# Nanobody mutations at the interface with GreA

The target was transcription elongation factor GreA from Bacteroidota.

Target sequence: METPTYLTKEGFEKLKNKLNKLIHEERPQIAQMIAEAREKGDITENAEYDAAKDAQSKLENEISQLQLLLANVKIIEEDEIDKSQVRILTVVTIKNLSNNQIISYKLVPDKEADLKQKHLGINSPVAQALLGKKIDDIVEINVPAGIIKYKILKIE

Starting nanobody, numbered sequentially along the chain: QVQLVESGGGLVQAGGSLRLSCAASGRTDGIDYMGWFRQAPGKERESVAAIRLSDGSTHYADSVKGRFTISRDNSKNTVYLQMNSLKPEDTAVYYCAAALAEWFTGLNVYQYWGQGTQVTVSS

Predicted complex (target, then binder):
Amino acid sequence: METPTYLTKEGFEKLKNKLNKLIHEERPQIAQMIAEAREKGDITENAEYDAAKDAQSKLENEISQLQLLLANVKIIEEDEIDKSQVRILTVVTIKNLSNNQIISYKLVPDKEADLKQKHLGINSPVAQALLGKKIDDIVEINVPAGIIKYKILKIE
Amino acid sequence: QVQLVESGGGLVQAGGSLRLSCAASGRTDGIDYMGWFRQAPGKERESVAAIRLSDGSTHYADSVKGRFTISRDNSKNTVYLQMNSLKPEDTAVYYCAAALAEWFTGLNVYQYWGQGTQVTVSS
């Protein structure tokens, strides 16, 4: 039995909008491409037709996968989060005590992880080590080079 | 899930040698590093050695350099720790650990651990 997919309200709406575009914009465009390719002759040796059919197959698979994902979603609400400790949807600022480097991550559902925005998926090893910790806590992470110590500077 | 099983621990006289083995099973396809940690009674756990499975590069704690060698078999599912010139201060429980590649933070964090094997070096 499949467990629900956890998303923020914003993440859910983003995926719904993507599905809507696939169904109402891309699907008709590909249907038109197929129709135009058929008008150009024998479909068994028509490279344009073959390319359009391949694009159709990929589109329908993407639509099906997104429909299945969206059918089993549970929304996580940001404004109910106690920020006295590190939790999902908090922004955690940490200092690497060996090199004084400071970095911030927002902990998010895994499906909403985004490297460019520094949105760290909740099931990543670093996120798991940070969960439940409070400001000034020291978190130790075991890596090949040894042990990295992070100090939690801020939770927001 | 990844399971790690250590073997090869035991009692040995100072100056002697032991070879530890760690076999990984389960979903091993994402493992990037394997390594050894140790913990003596009343002390903090410390890193001993690590090997990157893709290219064989290694890292050692200063306290064991020149005495310990980490290696891997061709399957990349088993690593070994050859421990030579053992000293009483090497006495500890030795733990095998495995880390997946972590593209997001760039860190290889050890997520999987064995139950440990006792190494005792008598004087």

All structures and binding effects described here are computed predictions and would need to be checked by experiment.

## Y110F

The first candidate carried Y110F in CDR3, and the calculation was essentially indifferent to it. The binder's Y110 had lain against target N142, V143 and P144, where a strand runs into a loop, and made a main-chain hydrogen bond with N142. Phenylalanine preserved all of this, while binder H59 picked up a contact with target P144. The hydroxyl therefore seemed dispensable. The starting design remained the current lead.

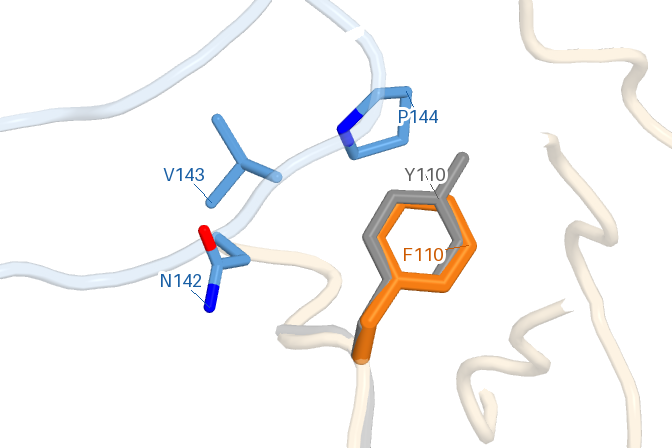
Y110F beside target N142, V143 and P144, with the old side chain in gray, the new one in orange and the target's residues in blue. Here and below, any dashes link polar atoms that lie close in one sampled model; the text counts only contacts that most of the models share.

## H59F and Y110G

Combining H59F in CDR2 with Y110G was strongly disfavored by the calculation. The binder's H59 had rested on target A145, but the candidate could not be placed reliably, so there were no new contacts to read. Glycine can still form a main-chain hydrogen bond, but it offers nothing to cover target N142 through P144 and makes a loop more flexible. That was a plausible cause, although H59F could also have contributed.

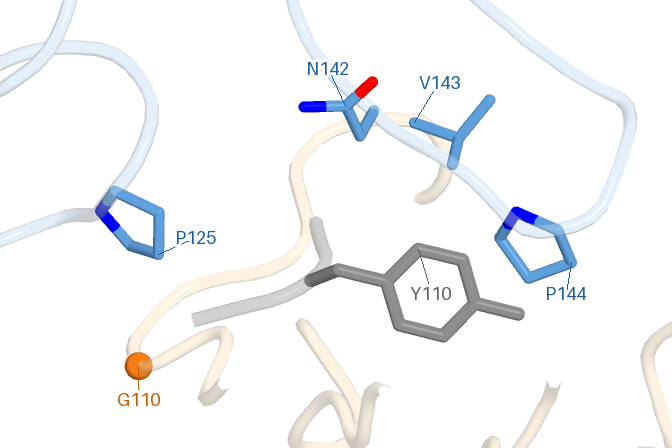
Y110G overlaid on the lead's pose, near target P125, N142, V143 and P144.

## F104Y and L107Y

The calculation favored two CDR3 mutations made together, F104Y and L107Y, and this candidate became the current lead. The binder's F104 had touched target A113, D114, L115, K118, H119 and L120. Y104 kept L115 and L120 but exchanged the others for S124 and the helical residues P125 and V126. At binder position 107, leucine had contacted target I148; tyrosine also reached V143 and formed a hydrogen bond to N96.

Between them, the binder's T105 left target V126, settled against Y150 and hydrogen-bonded to it, and made a main-chain hydrogen bond to target Y105. The loop appeared to have reseated on a surface that mixes hydrophobic and polar groups, which suits tyrosine. The gain belonged to the pair, since neither mutation was made alone.

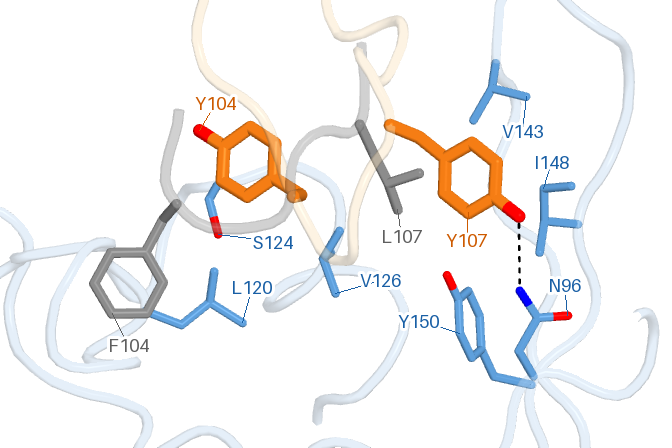
F104Y and L107Y, with the old binder overlaid on the new pose, among target N96, L120, S124, V126, V143, I148 and Y150.

## A50W and Y107F

A50W in CDR2, paired with Y107F, was heavily disfavored. No dependable model of the complex emerged. The binder's small A50 had sat directly against target P144, where tryptophan may simply not have fitted. Phenylalanine at 107, meanwhile, lacked the hydroxyl needed for the hydrogen bond to target N96. Either could have done the damage, and both were dropped.

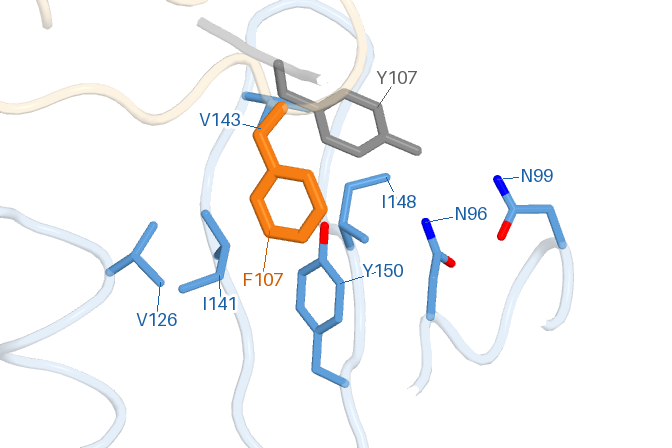
Y107F overlaid on the lead's pose, near target N96, V143, I148 and Y150.

## Y104E

The next candidate, Y104E, was disfavored by the calculation. Glutamate still reached target L115 and L120 but lost S124, P125 and V126. The neighboring binder residue T105 also lost its hydrogen bonds to target Y105 and Y150, along with its packing against Y150. A flexible, charged side chain is a poor match for leucine, proline and valine, and the tyrosine ring had probably helped hold the next residue in place.

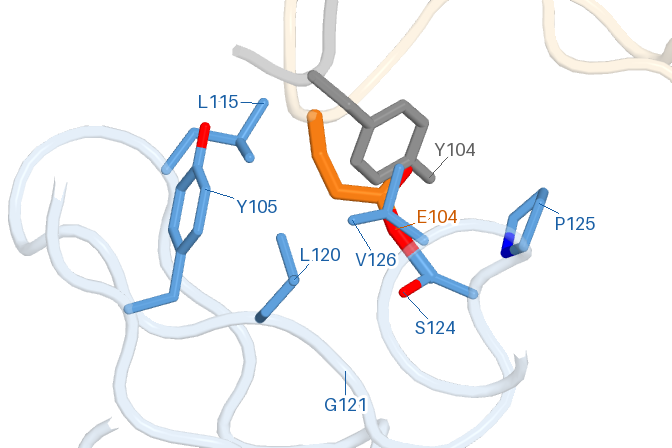
Y104E with target L115, L120, S124, P125 and V126.

## T105Y and Y110L

The calculation came down firmly against T105Y together with Y110L. The predicted binding mode was too uncertain to interpret. In the current lead, binder T105 fitted against target Y105 and Y150, and a much larger side chain might have crowded them. Leucine at 110 replaced the flat ring over target N142 through P144 with a branched group. The two effects could not be separated.

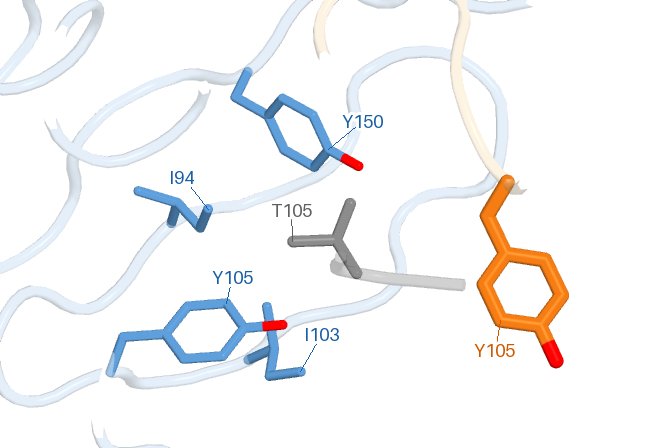
T105Y overlaid on the lead's pose, near target I94, I103, Y105 and Y150.

## Y33R

On its own, Y33R in CDR1 was strongly disfavored. The binder's Y33 had packed against target P144, and with arginine there the nanobody no longer found a convincing position. Aromatic rings stack well on proline, and a long, charged chain probably could not supply the same surface. The penalty was large for so limited a contact, so Y33 may also have supported the binder's own loops.

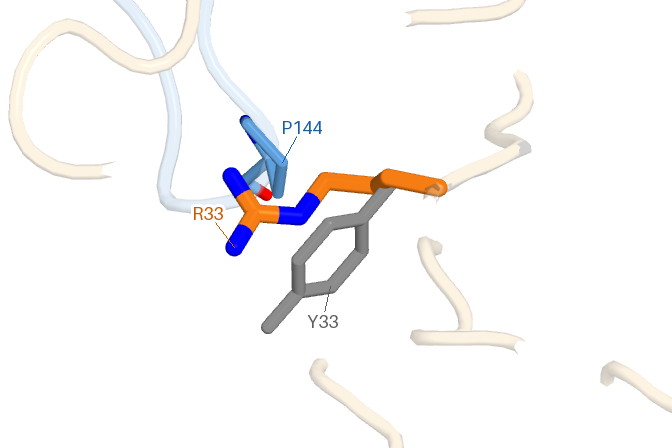
Y33R overlaid on the lead's pose, next to target P144.

## Y33M and N108Y

A candidate with Y33M and the CDR3 mutation N108Y was also disfavored by a wide margin. Both original binder residues had touched target P144, and no trustworthy arrangement replaced those contacts. Methionine kept hydrophobic character at 33 without the ring, while tyrosine added bulk at 108. Disturbed packing around the proline was a reasonable inference, though neither mutation could be blamed individually.

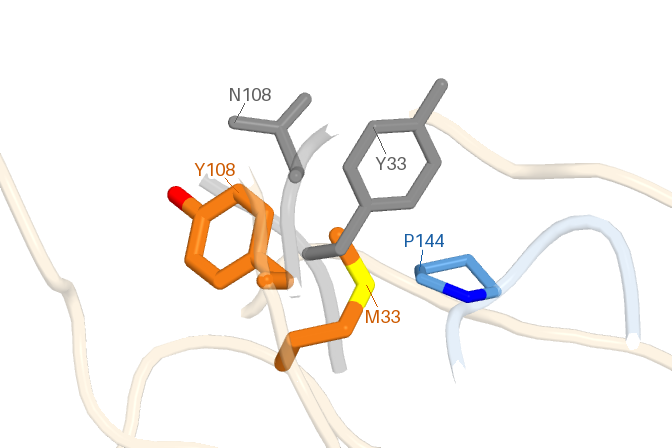
N108Y and Y33M with target P144.

## Y107L

Restoring leucine with Y107L was disfavored relative to the current lead. The hydrogen bond to target N96 and the packing on V143 disappeared, and leucine only grazed V126, I148 and Y150. The effects spread along CDR3: binder Y104 lost target P125 and V126, and binder T105 lost its main-chain hydrogen bond to target Y105. A new contact between binder E102 and target P125 did not compensate. This reversion showed that Y107 contributed in its own right, probably through both its reach and its hydroxyl.

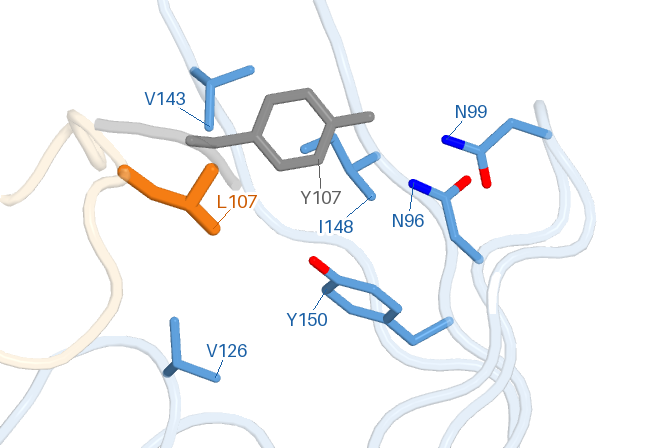
Y107L among target N96, V126, V143, I148 and Y150.

## Y104H

The calculation disfavored Y104H as well. Of the target residues that tyrosine had covered, histidine retained only L120. As with glutamate, the binder's T105 lost its hydrogen bonds to target Y105 and Y150 and its packing on Y150. A ring alone was evidently insufficient: the smaller, more polar imidazole seemed unable to span the patch from target L115 to V126.

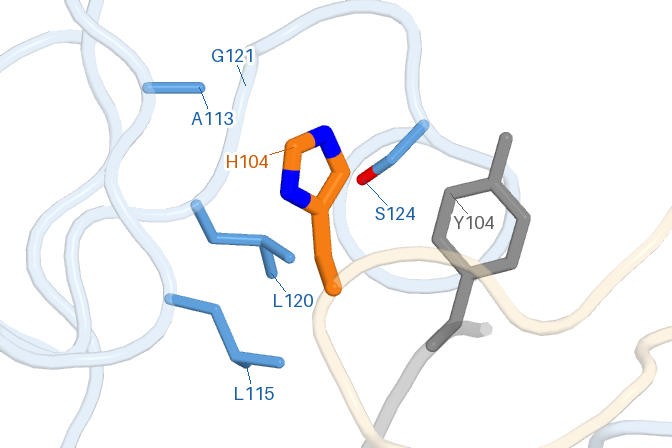
Y104H, with the old binder overlaid on the new pose, near target L115, L120 and S124.

## Y104F and Y110L

Pairing Y104F with Y110L produced a candidate that was sharply disfavored. It had no reliable placement on GreA. The first mutation removed only a hydroxyl from the binder's ring at target L115 and L120, and phenylalanine had been workable there in the starting design. Suspicion therefore fell more on Y110L, which had now featured twice in heavily disfavored candidates, although it was never tested alone.

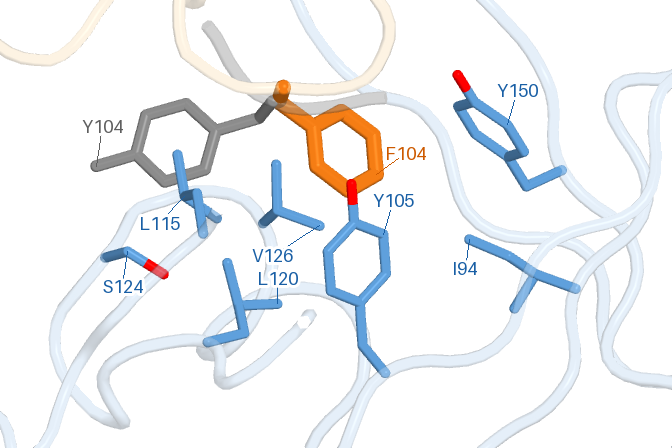
Y104F with target Y105, L115, L120, S124, V126 and Y150.

## Y33I and W103Y

Y33I with the CDR3 mutation W103Y was strongly disfavored by the calculation. The modelled complex was again unreliable. The binder's W103 had only brushed target L115, so its direct contacts explained little, though it might have helped shape the loop. Isoleucine at 33 removed the ring from target P144. That fitted the earlier results at this position without establishing the cause.

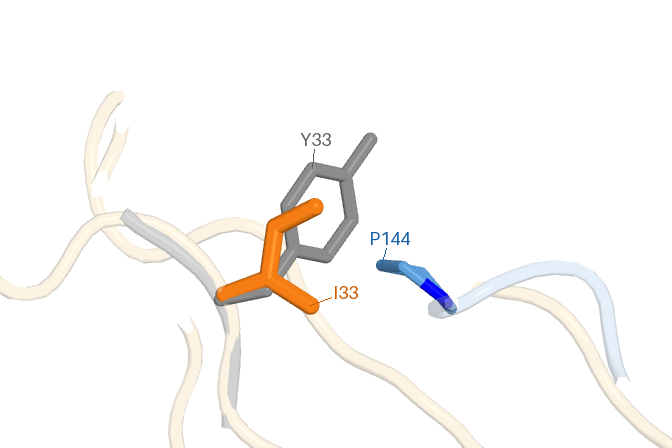
Y33I overlaid on the lead's pose, next to target P144.

## Y33Q and A50F

The calculation weighed heavily against the combination of Y33Q and A50F. Both binder positions had bordered target P144, and the candidate gave no credible binding geometry. In effect, the aromatic ring moved from 33 to 50, leaving a polar amide behind. The result suggested that these positions were not interchangeable, perhaps because there was little room at 50.

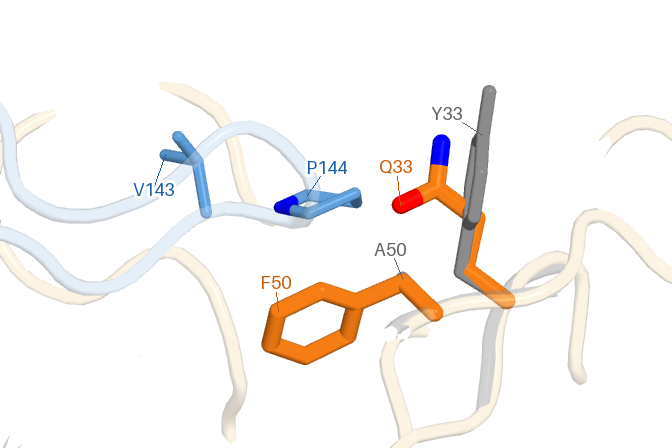
Y33Q and A50F overlaid on the lead's pose, near target V143 and P144.

## Y107W and Y110H

Y107W and Y110H, introduced together, were greatly disfavored. Both kept a ring, yet the position of the nanobody became uncertain. Tryptophan is broader than tyrosine and might not have reproduced the hydrogen bond to target N96 while fitting against V143 and I148. Histidine offered a smaller, more polar face to target N142 through P144. Their separate costs remained unknown, and the current lead was unchanged.

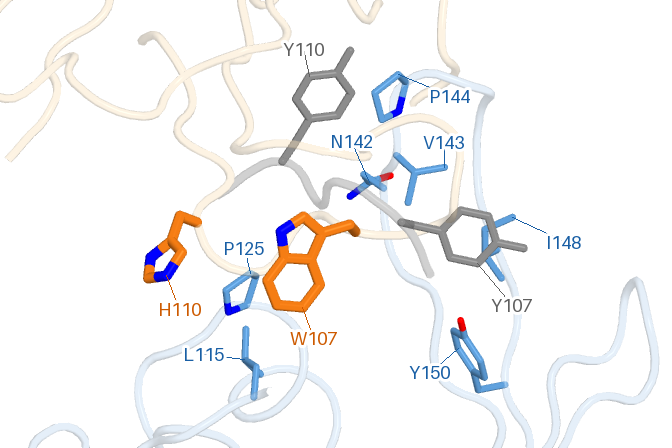
Y110H and Y107W overlaid on the lead's pose, near target N142, V143, P144, I148 and Y150.

## T105D

T105D was favored by the calculation, and the candidate took over as the current lead. Aspartate kept the main-chain hydrogen bond to target Y105 and the hydrogen bond to Y150. It gave up threonine's packing against those two rings and touched target I103 instead. A carboxylate is a good acceptor for a tyrosine hydroxyl, so a stronger interaction with Y150 may have accounted for the predicted gain.

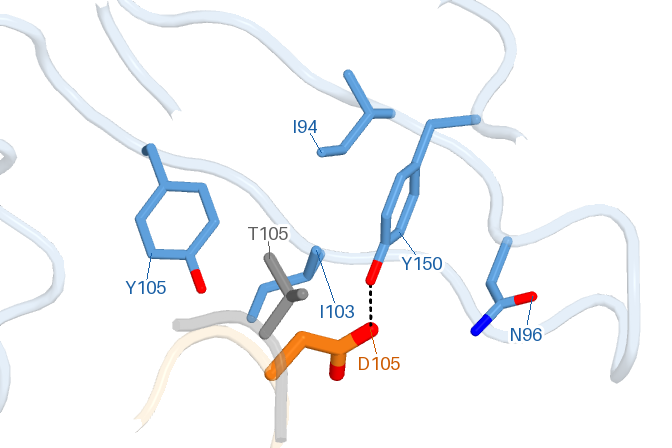
T105D among target I94, N96, I103, Y105 and Y150.

## Y110F and Q111R

The calculation favored Y110F combined with Q111R, and both were carried forward. The binder's F110 retained the packing on target N142 through P144 and the main-chain hydrogen bond with N142. Arginine kept glutamine's contact with target P125 and added a hydrogen bond to the backbone of N123, a natural role for a long side chain tipped with donors. Binder H59 gained contacts with target P144 and A145. Because Y110F had been neutral in the starting design, Q111R was the likelier source of the gain, but it was not tested alone.

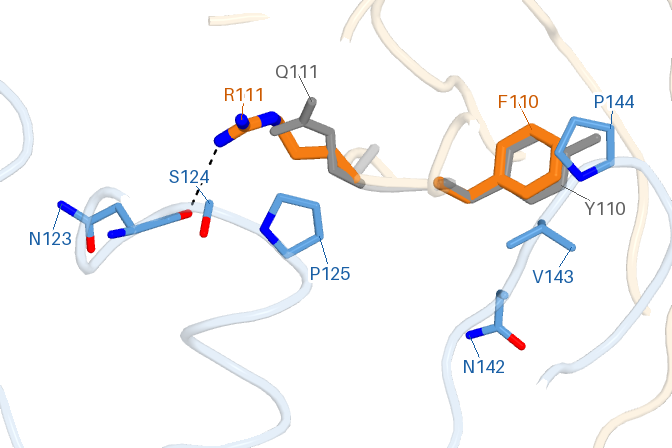
Y110F and Q111R with target N123, S124, P125, N142, V143 and P144.

## The final design

The last candidate was the best overall, strongly favored over the starting design and with a confidently predicted interface. It carried F104Y, T105D, L107Y, Y110F and Q111R, all in CDR3. In this model, binder D105 also hydrogen-bonded to target N96.

Final sequence: QVQLVESGGGLVQAGGSLRLSCAASGRTDGIDYMGWFRQAPGKERESVAAIRLSDGSTHYADSVKGRFTISRDNSKNTVYLQMNSLKPEDTAVYYCAAALAEWYDGYNVFRYWGQGTQVTVSS

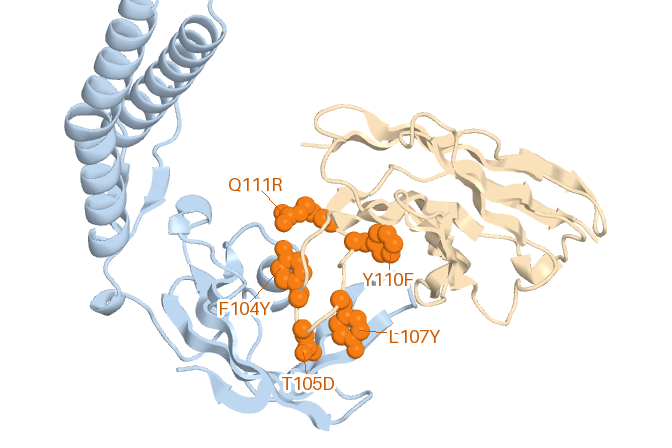
The final complex, with the target in pale blue, the binder in pale orange and the side chains that differ from the start as orange spheres.

## What GreA wants from a binder

The predictions favored a CDR3 that combined aromatic packing with well-placed hydrogen bonds. Tyrosine suited binder position 104, spanning target L115, L120, P125 and V126, and position 107, covering V143 and I148 while bonding to N96. Between them, position 105 did best with aspartate, a short acceptor for target Y150. Either tyrosine or phenylalanine served at 110, alongside the main-chain bond to target N142, and arginine at 111 reached the backbone of N123.

Around target P144, the predictions favored keeping the binder's Y33, A50 and N108. The clearest mutations to avoid were arginine at 33, glutamate or histidine at 104, and leucine at 107. Bulky residues at 50, 105 or 108, and glycine, leucine or histidine at 110, also looked unpromising, although that evidence came only from paired mutations.